# Substitutions in a nanobody against a ribosomal protein domain

The target was the ribosomal protein eL8/eL30/eS12/Gadd45 domain-containing protein.

Target sequence: MNNKDKALNLLGLAQRAGKLVTGQGPVLESIRSKRGYYVILAKDASPRSIKQFTDKCHSYEIALNLDYTSEEISRAIGKNRKSCSLTDRGFAKSFASLHR

Starting nanobody, numbered sequentially along the chain: EVQLVESGGGLVQAGGSLRLSCAASGRPSDENVFGWFRQAPGKERTFVARIVRISGTTYYADSVKGRFTISRDNAKNTVYLQMNSLKPEDTAIYYCAASRVVGLSEGYAYWGQGTQVTVSS

Computed backbone of the complex, before any changes:
């Protein structure tokens, strides 16, 4: 199993553990409140969304990953979503280690 | 692995311009952000500019906004820093860096060896 598959499985685990916030509004709020430690946004999201998330993550110094498509993210978490945020430091650290 | 090599540093008079280049080689397809950092003598390395690969979006430290421009040539796998209206305070070793993630000042995985920029009054 490669690191991308391991990372997507980790998102699924985080979702089931209640440690993943999904959807644009809730994810952006997790950035502003610094309760989100690592954000994943679909690389096929609109240019406007990519700019919005990039600006917020830059300003609040929150990691932003753009390696996955909406389909990959949605399959991993069991919902149609373009964005999610890891709200647990342990999950965030583990996810980050797979994208060194 | 990614290897980063900076060039274009040198001695320039205040008010002058320099263009730094950072050539990336190896397997750079996974990096999502490239950045420039600088370290003045006796000081910590600080953020200067970054560019997001997929969107082309750029960010600048307040001290360089309006004077410095970061850009990227995807065909050449090269990132540039155009430095205009240089001041003695810009004197530093300039480092190119690459990361898979956007938004962090720490956690850049790949760094060049640096190029000296000296701005004389």
């Amino acid at each position: 199993m490669n690191n991308k598959d391991k990372a997507l499985n980790l998102l699924g685990l985080a979702q089931r553990a209640g440690k993943l916030v999904t959807g644009q509004g809730p994810v952006l709020e997790s950035i502003r409140s610094k309760r989100g430690y690592y954000v994943i946004l679909a690389k096929d999201a609109s240019p406007r969304s990519i700019k919005q998330f990039t600006d917020k993550c830059h300003s609040y110094e929150i990691a932003l990953n753009l390696d996955y498509t909406s389909e990959e993210i949605s399959r991993a978490i069991g919902k149609n979503r373009k964005s999610c945020s890891l709200t647990d430091r342990g999950f965030a650290k583990s996810f980050a280690s797979l994208h060194r | 692995e990614v290897q980063l090599v900076e060039s274009g540093g040198g001695l320039v008079q205040a008010g002058g311009s320099l263009r730094l280049s950072c050539a990336a080689s190896g397997r750079p397809s996974d990096e999502n952000v490239f950045g420039w950092f600088r370290q003045a003598p006796g000081k910590e390395r600080t953020f200067v500019a970054r560019i997001v690969r997929i969107s082309g979006t750029t960010y600048y430290a307040d001290s360089v906004k309006g004077r410095f421009t970061i850009s990227r040539d995807n065909a050449k796998n090269t990132v540039y820093l155009q430095m205009n209206s240089l001041k003695p305070e810009d004197t530093a070793i300039y480092y190119c860096a690459a990361s898979r993630v956007v938004g962090l000042s720490e956690g850049y995985a790949y760094w060049g060896q640096g190029t000296q920029v000296t701005v004389s009054s």

All structures and binding effects described here were predicted by computation, and none was measured in a laboratory.

## R100W/V102Q

We begin in the binder's CDR3 with R100W/V102Q, which decreased predicted affinity. Binder R100 had rested against target H99, while V102 had packed against target L64 and hydrogen-bonded to it backbone to backbone. The variant could not be placed reliably on the target. Losing a positive charge or putting a polar amide beside a leucine could each have contributed.

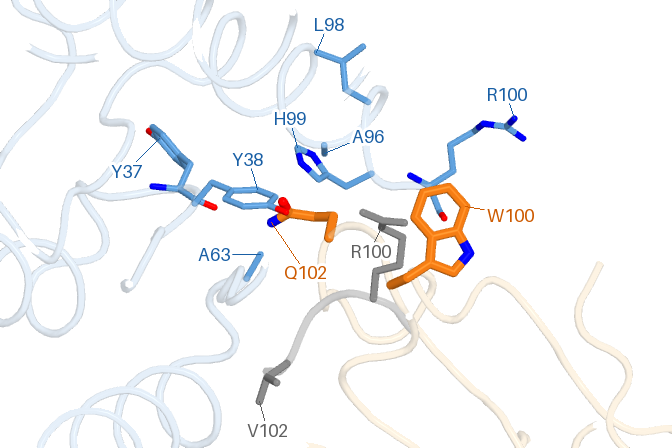
Binder R100W/V102Q laid onto the earlier pose, with old side chains in gray, new ones in orange and target residues, including Y38, A63 and H99, in blue. Here and below, any dashes link polar atoms that lie close in one sampled model; the text goes by what most predictions agree on, which may be fewer bonds.

## Y59L/R100Q/L104M

With Y59L/R100Q/L104M, the modelled interaction got weaker. In CDR2, binder Y59 had lain against T54, D55 and H58 on a target helix and hydrogen-bonded to D55, something leucine's side chain cannot do. Binder R100 and L104 had met target H99 and A63, respectively. No dependable pose emerged, so the new contacts were unknown and the starting design stayed.

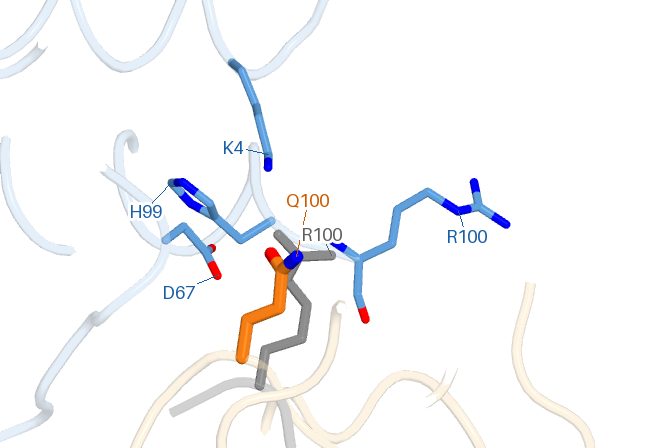
Binder R100Q with target K4, D67, H99 and R100.

## S55G/T57I/S105T

S55G/T57I/S105T increased predicted affinity. In CDR2, binder T57 had only grazed target K51 and D55, whereas isoleucine settled against I50, K51 and T54, plausibly because its larger hydrophobic side chain suited their nonpolar surfaces. Binder G55 gave up serine's faint contact with target I50. In CDR3, T105 pressed more closely against target E61, and the unchanged binder I54 reached target L66. The credit could not be divided, and all three substitutions were carried forward.

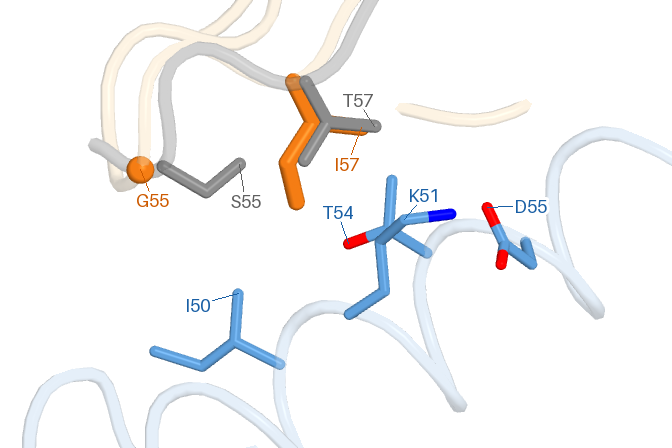
Binder T57I and S55G with target I50, K51, T54 and D55.

## V33N/A109V

The modelled interaction got much stronger with V33N/A109V. Binder position 33, in CDR1, made no lasting target contact either way, but in CDR3, valine at 109 reached the target's terminal R100, which alanine had not.

Elsewhere, binder R27 and R53 gained hydrogen bonds to the backbones of target R100 and L66, respectively, and binder V52 met target T54. Binder N32 lost its hydrogen bond to target D67. Such scattered changes suggested that the loops had resettled. This variant became the best design so far.

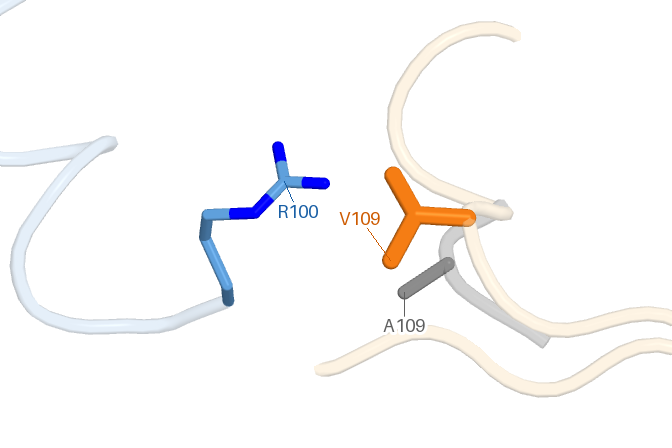
Binder A109V with target R100.

## I54Q/R100H

Predicted affinity decreased with I54Q/R100H. In CDR2, binder I54 had packed against target K43 and L66, which the polar glutamine merely brushed. Binder R100 by now formed a salt bridge with target D67. Histidine, shorter and mostly uncharged, offered a hydrogen bond instead, although it still lay against target H99. Binder R53 also lost its bond to the target L66 backbone. Looser packing and the missing charge pair were both plausible causes.

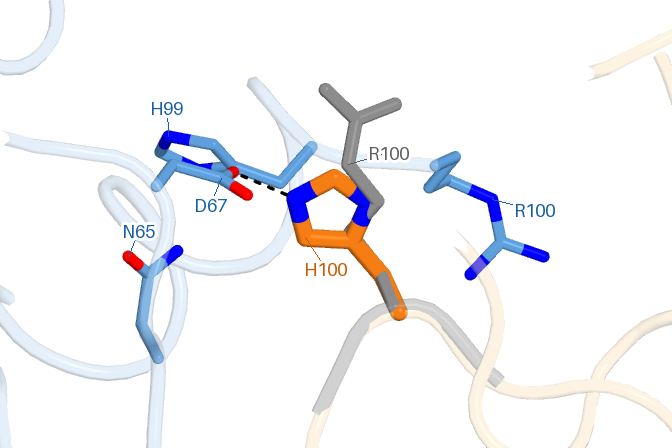
Binder R100H with target N65, D67, H99 and R100.

## R50G/Y59E

The CDR2 pair R50G/Y59E made the modelled interaction much weaker. Binder R50 had packed against and hydrogen-bonded to target H58, while Y59 had bonded to the side chains and backbones of target T54 and D55. The prediction gave no trustworthy pose. Glycine removed one side chain entirely, and glutamate would have brought a negative charge near target D55, so either could have disrupted the hold on this helix.

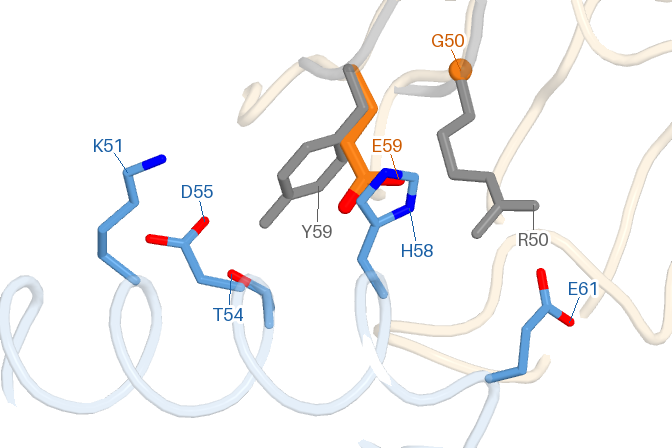
Binder Y59E/R50G laid onto the earlier pose, with target K51, T54, D55, H58 and E61.

## Y59N/G103T

Y59N/G103T brought a large decrease in predicted affinity. Asparagine could still form hydrogen bonds, but lacked the reach and broad ring of binder Y59. In CDR3, G103 had lightly touched target C57, H58, E61 and I62, where there may have been little room for a side chain. The variant's placement was too uncertain to check either idea.

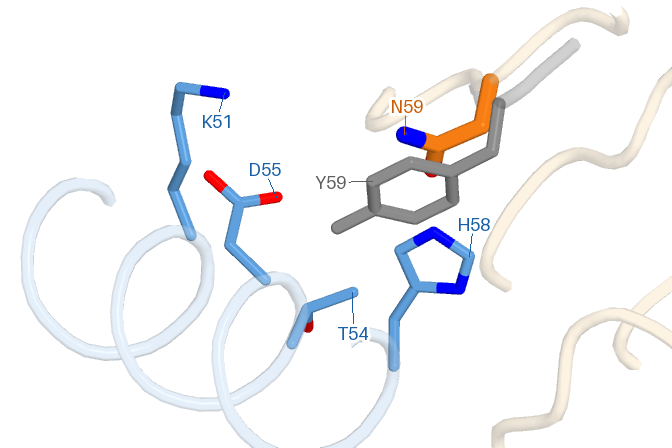
Binder Y59N with target K51, T54, D55 and H58.

## Y59N/T105L

For Y59N/T105L, the modelled interaction got much weaker. Binder N59 kept a hydrogen bond to target D55 and contact with H58, but lost T54 and the bonds to the helix backbone. Binder L105 gave up threonine's light touch on target E61, and binder R27, V52 and V101 lost contacts too. A small polar residue apparently did only part of tyrosine's job, though Y59N was never tested alone.

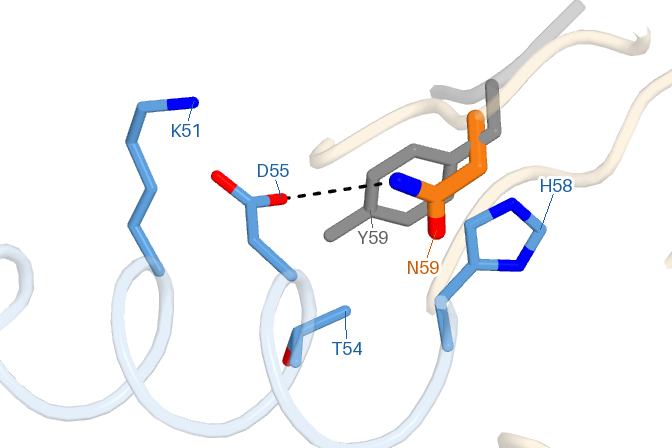
Binder Y59N with target K51, T54, D55 and H58.

## I57Y/L104S/T105P

I57Y/L104S/T105P left predicted affinity essentially unchanged. Binder Y57 kept target K51 and T54 but lost I50. Even the small S104 still met target A63, and P105 sat against target E61. Binder V101 gained target N65, while binder R50, R53 and I54 lost some packing. These edited positions seemed fairly accommodating, unless gains and losses had cancelled. The best design so far was retained.

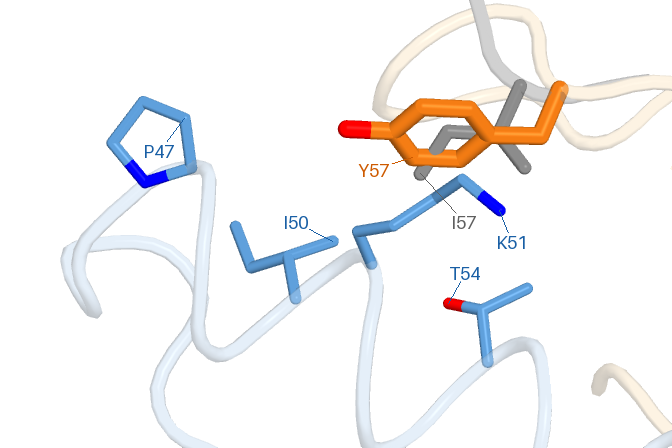
Binder I57Y with target P47, I50, K51 and T54.

## Y59R/L104V

Predicted affinity decreased sharply with Y59R/L104V. You might have expected arginine to pair with target D55, but binder R59 only leaned on target H58, and tyrosine's hydrogen bonds disappeared. Binder R27 also lost its bond to the target R100 backbone. Since V104 kept leucine's contact with target A63, position 59 was the likelier cause.

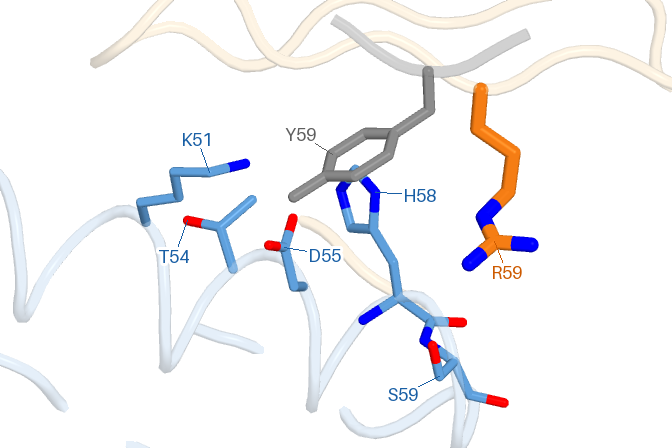
Binder Y59R with target K51, T54, D55, H58 and S59.

## P28T/E106S

The modelled interaction got stronger with P28T/E106S. Neither binder position, 28 in CDR1 or 106 in CDR3, touched the target consistently before or after. Binder R27 even lost its bond to the target R100 backbone, and binder R53 its packing against target L66. The contacts therefore did not explain the gain, although removing a proline and a negative charge might have altered the loops. Both substitutions were carried forward.

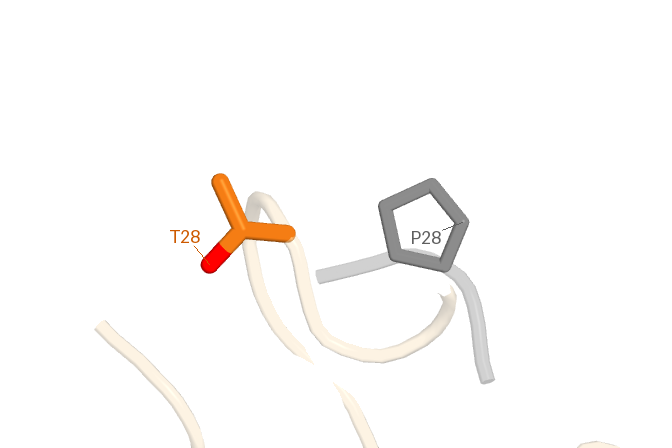
Binder P28T, with the old binder laid onto the new pose and no target residue close enough to draw.

## S29F/G107A

S29F/G107A made no appreciable difference to predicted affinity. Binder positions 29 in CDR1 and 107 in CDR3 had no persistent target contact with either set of residues. The added hydrophobic surface apparently found nothing on the target to cover, and the pair was not kept.

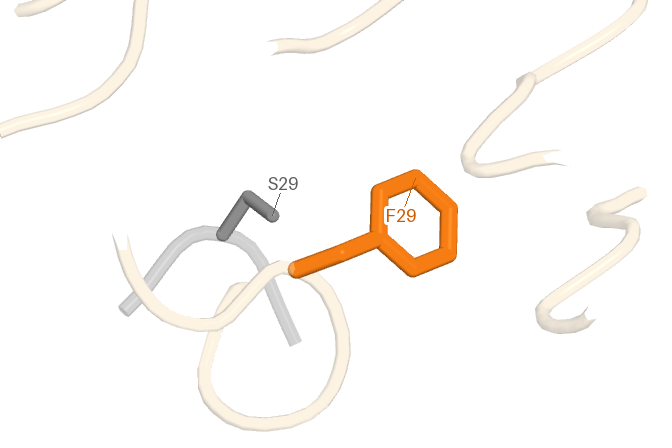
Binder S29F, with no target residue close enough to draw.

## E31R/N32Y

With E31R/N32Y in CDR1, the modelled interaction held about level. Binder E31 had formed a salt bridge with target K4, which vanished when the charge was reversed. Binder Y32, however, hydrogen-bonded to the backbone of target R100, where asparagine had made no regular contact. One change may have offset the other, or both may have mattered little. Neither was adopted.

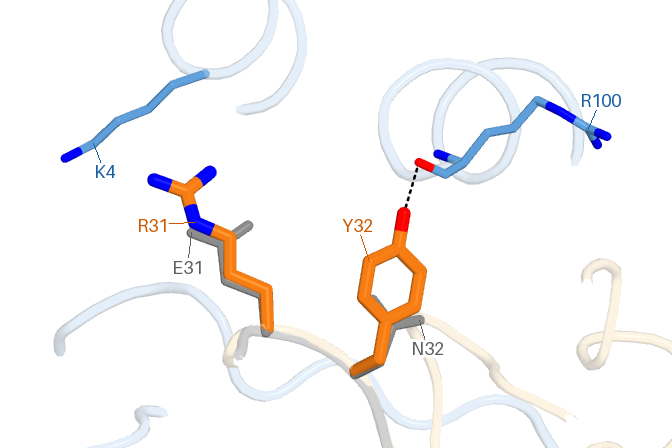
Binder E31R/N32Y with target K4 and R100.

## I54A/I57V/Y59F

Trimming CDR2 through I54A/I57V/Y59F greatly decreased predicted affinity. Binder A54 lost target K43 and only skimmed L66, while V57 kept target K51 but lost I50. Binder F59 still covered target T54, D55 and H58, yet made none of tyrosine's hydrogen bonds. Binder V52, V102 and T105 also lost contacts. The ring alone thus preserved packing at 59, but the cost of the missing hydroxyl could not be separated from that of the shortened isoleucines.

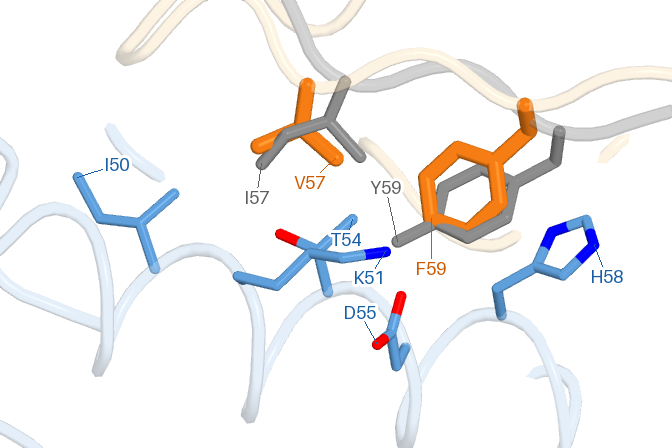
Binder Y59F and I57V with target I50, K51, T54, D55 and H58.

## D30E/E31R

D30E/E31R, in CDR1, made the modelled interaction weaker. Binder position 30 stayed out of steady contact, and R31 again gave up the salt bridge with target K4. That loss may have contributed, but E31R had shown no net cost alongside N32Y, so its effect seemed to depend on its neighbours.

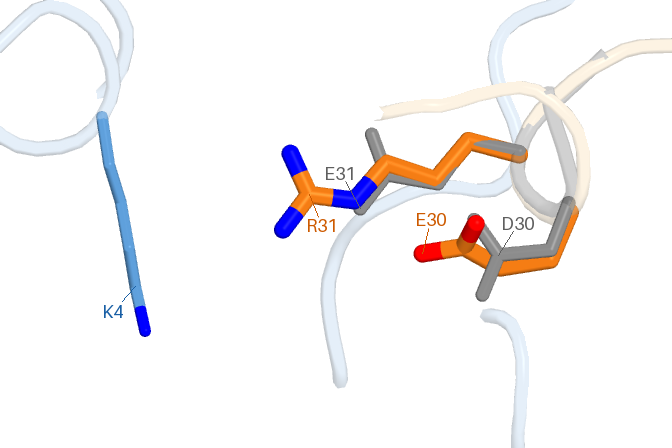
Binder E31R and D30E with target K4.

## V102I/G103L/L104V

A large drop in predicted affinity followed V102I/G103L/L104V in CDR3. Binder I102 kept the backbone bond and packing with target L64 but lost T54. Binder L103 retained none of glycine's light contacts, and V104 moved from target A63 to E61. In CDR2, R50, V52 and Y59 lost contacts with the target helix. Extra bulk at 102 and 103 may have displaced the loop, consistent with the earlier variant carrying G103T.

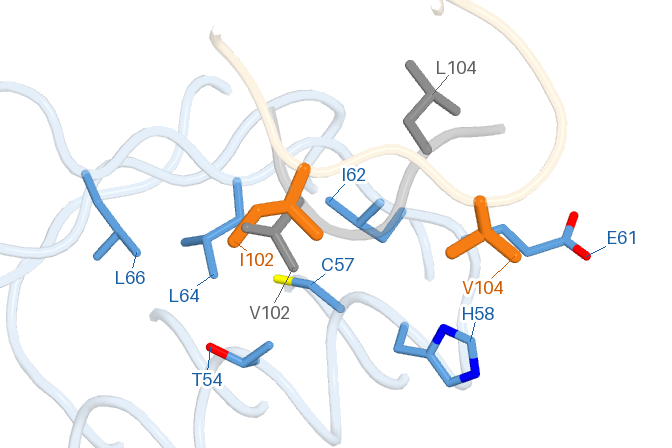
Binder V102I and L104V with target T54, C57, H58, E61, I62, L64 and L66.

## N32Y/G107A

Predicted affinity stayed about the same with N32Y/G107A. Unlike asparagine, binder Y32 packed against target R100 and hydrogen-bonded to its backbone, while position 107 still made no lasting contact. An added contact at the target's chain end apparently offered little, and the variant was not kept.

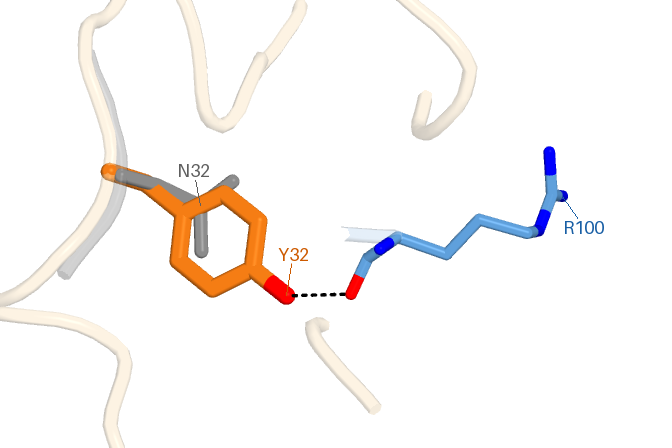
Binder N32Y with target R100.

## The resulting design

The best design overall carried P28T/V33N/S55G/T57I/S105T/E106S/A109V. Its predicted affinity was much higher than the starting nanobody's, and its interface was modelled with confidence.

Final sequence: EVQLVESGGGLVQAGGSLRLSCAASGRTSDENNFGWFRQAPGKERTFVARIVRIGGITYYADSVKGRFTISRDNAKNTVYLQMNSLKPEDTAIYYCAASRVVGLTSGYVYWGQGTQVTVSS

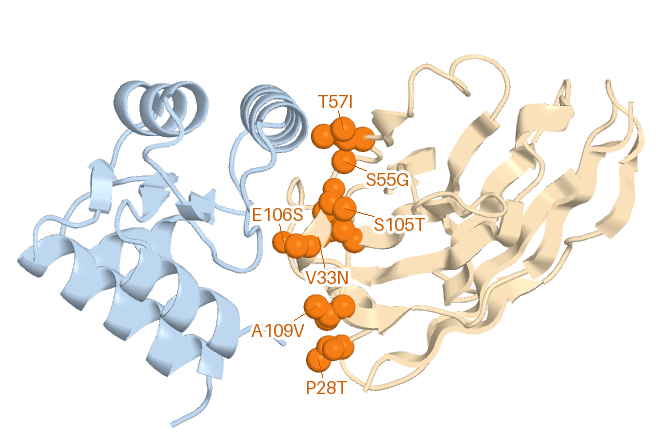
The final complex, with the target in pale blue, the binder in pale orange and side chains that differ from the start as orange spheres.

## What the predictions favored

On the target helix from I50 to H58, the predictions favored tyrosine at binder position 59, with a ring for packing and a hydroxyl for hydrogen bonding around target T54 and D55. Every variant replacing it had lower predicted affinity, although each carried other substitutions. Around it, binder R50 and framework F47 met target H58, and V52 met target T54. Sizeable hydrophobic side chains suited binder 54, against target K43 and L66, and binder 57, against target I50 and K51.

Along the target loop from E61 to D67, the favored arrangement had compact valines at binder 101 and 102, the latter bonded backbone to backbone with target L64, followed by glycine at 103. Binder L104 and T105, at target A63 and E61, appeared more adaptable. Binder R53 and R100 supplied positive charge for target D67, while binder E31 paired with target K4, a contact of less certain value.

The predictions argued against replacing binder Y59, crowding positions 102 and 103, removing the charge at 100, or making 54 small or polar. Substitutions without direct target contact sometimes improved the modelled interaction, but simply adding hydrophobic bulk away from the interface did not.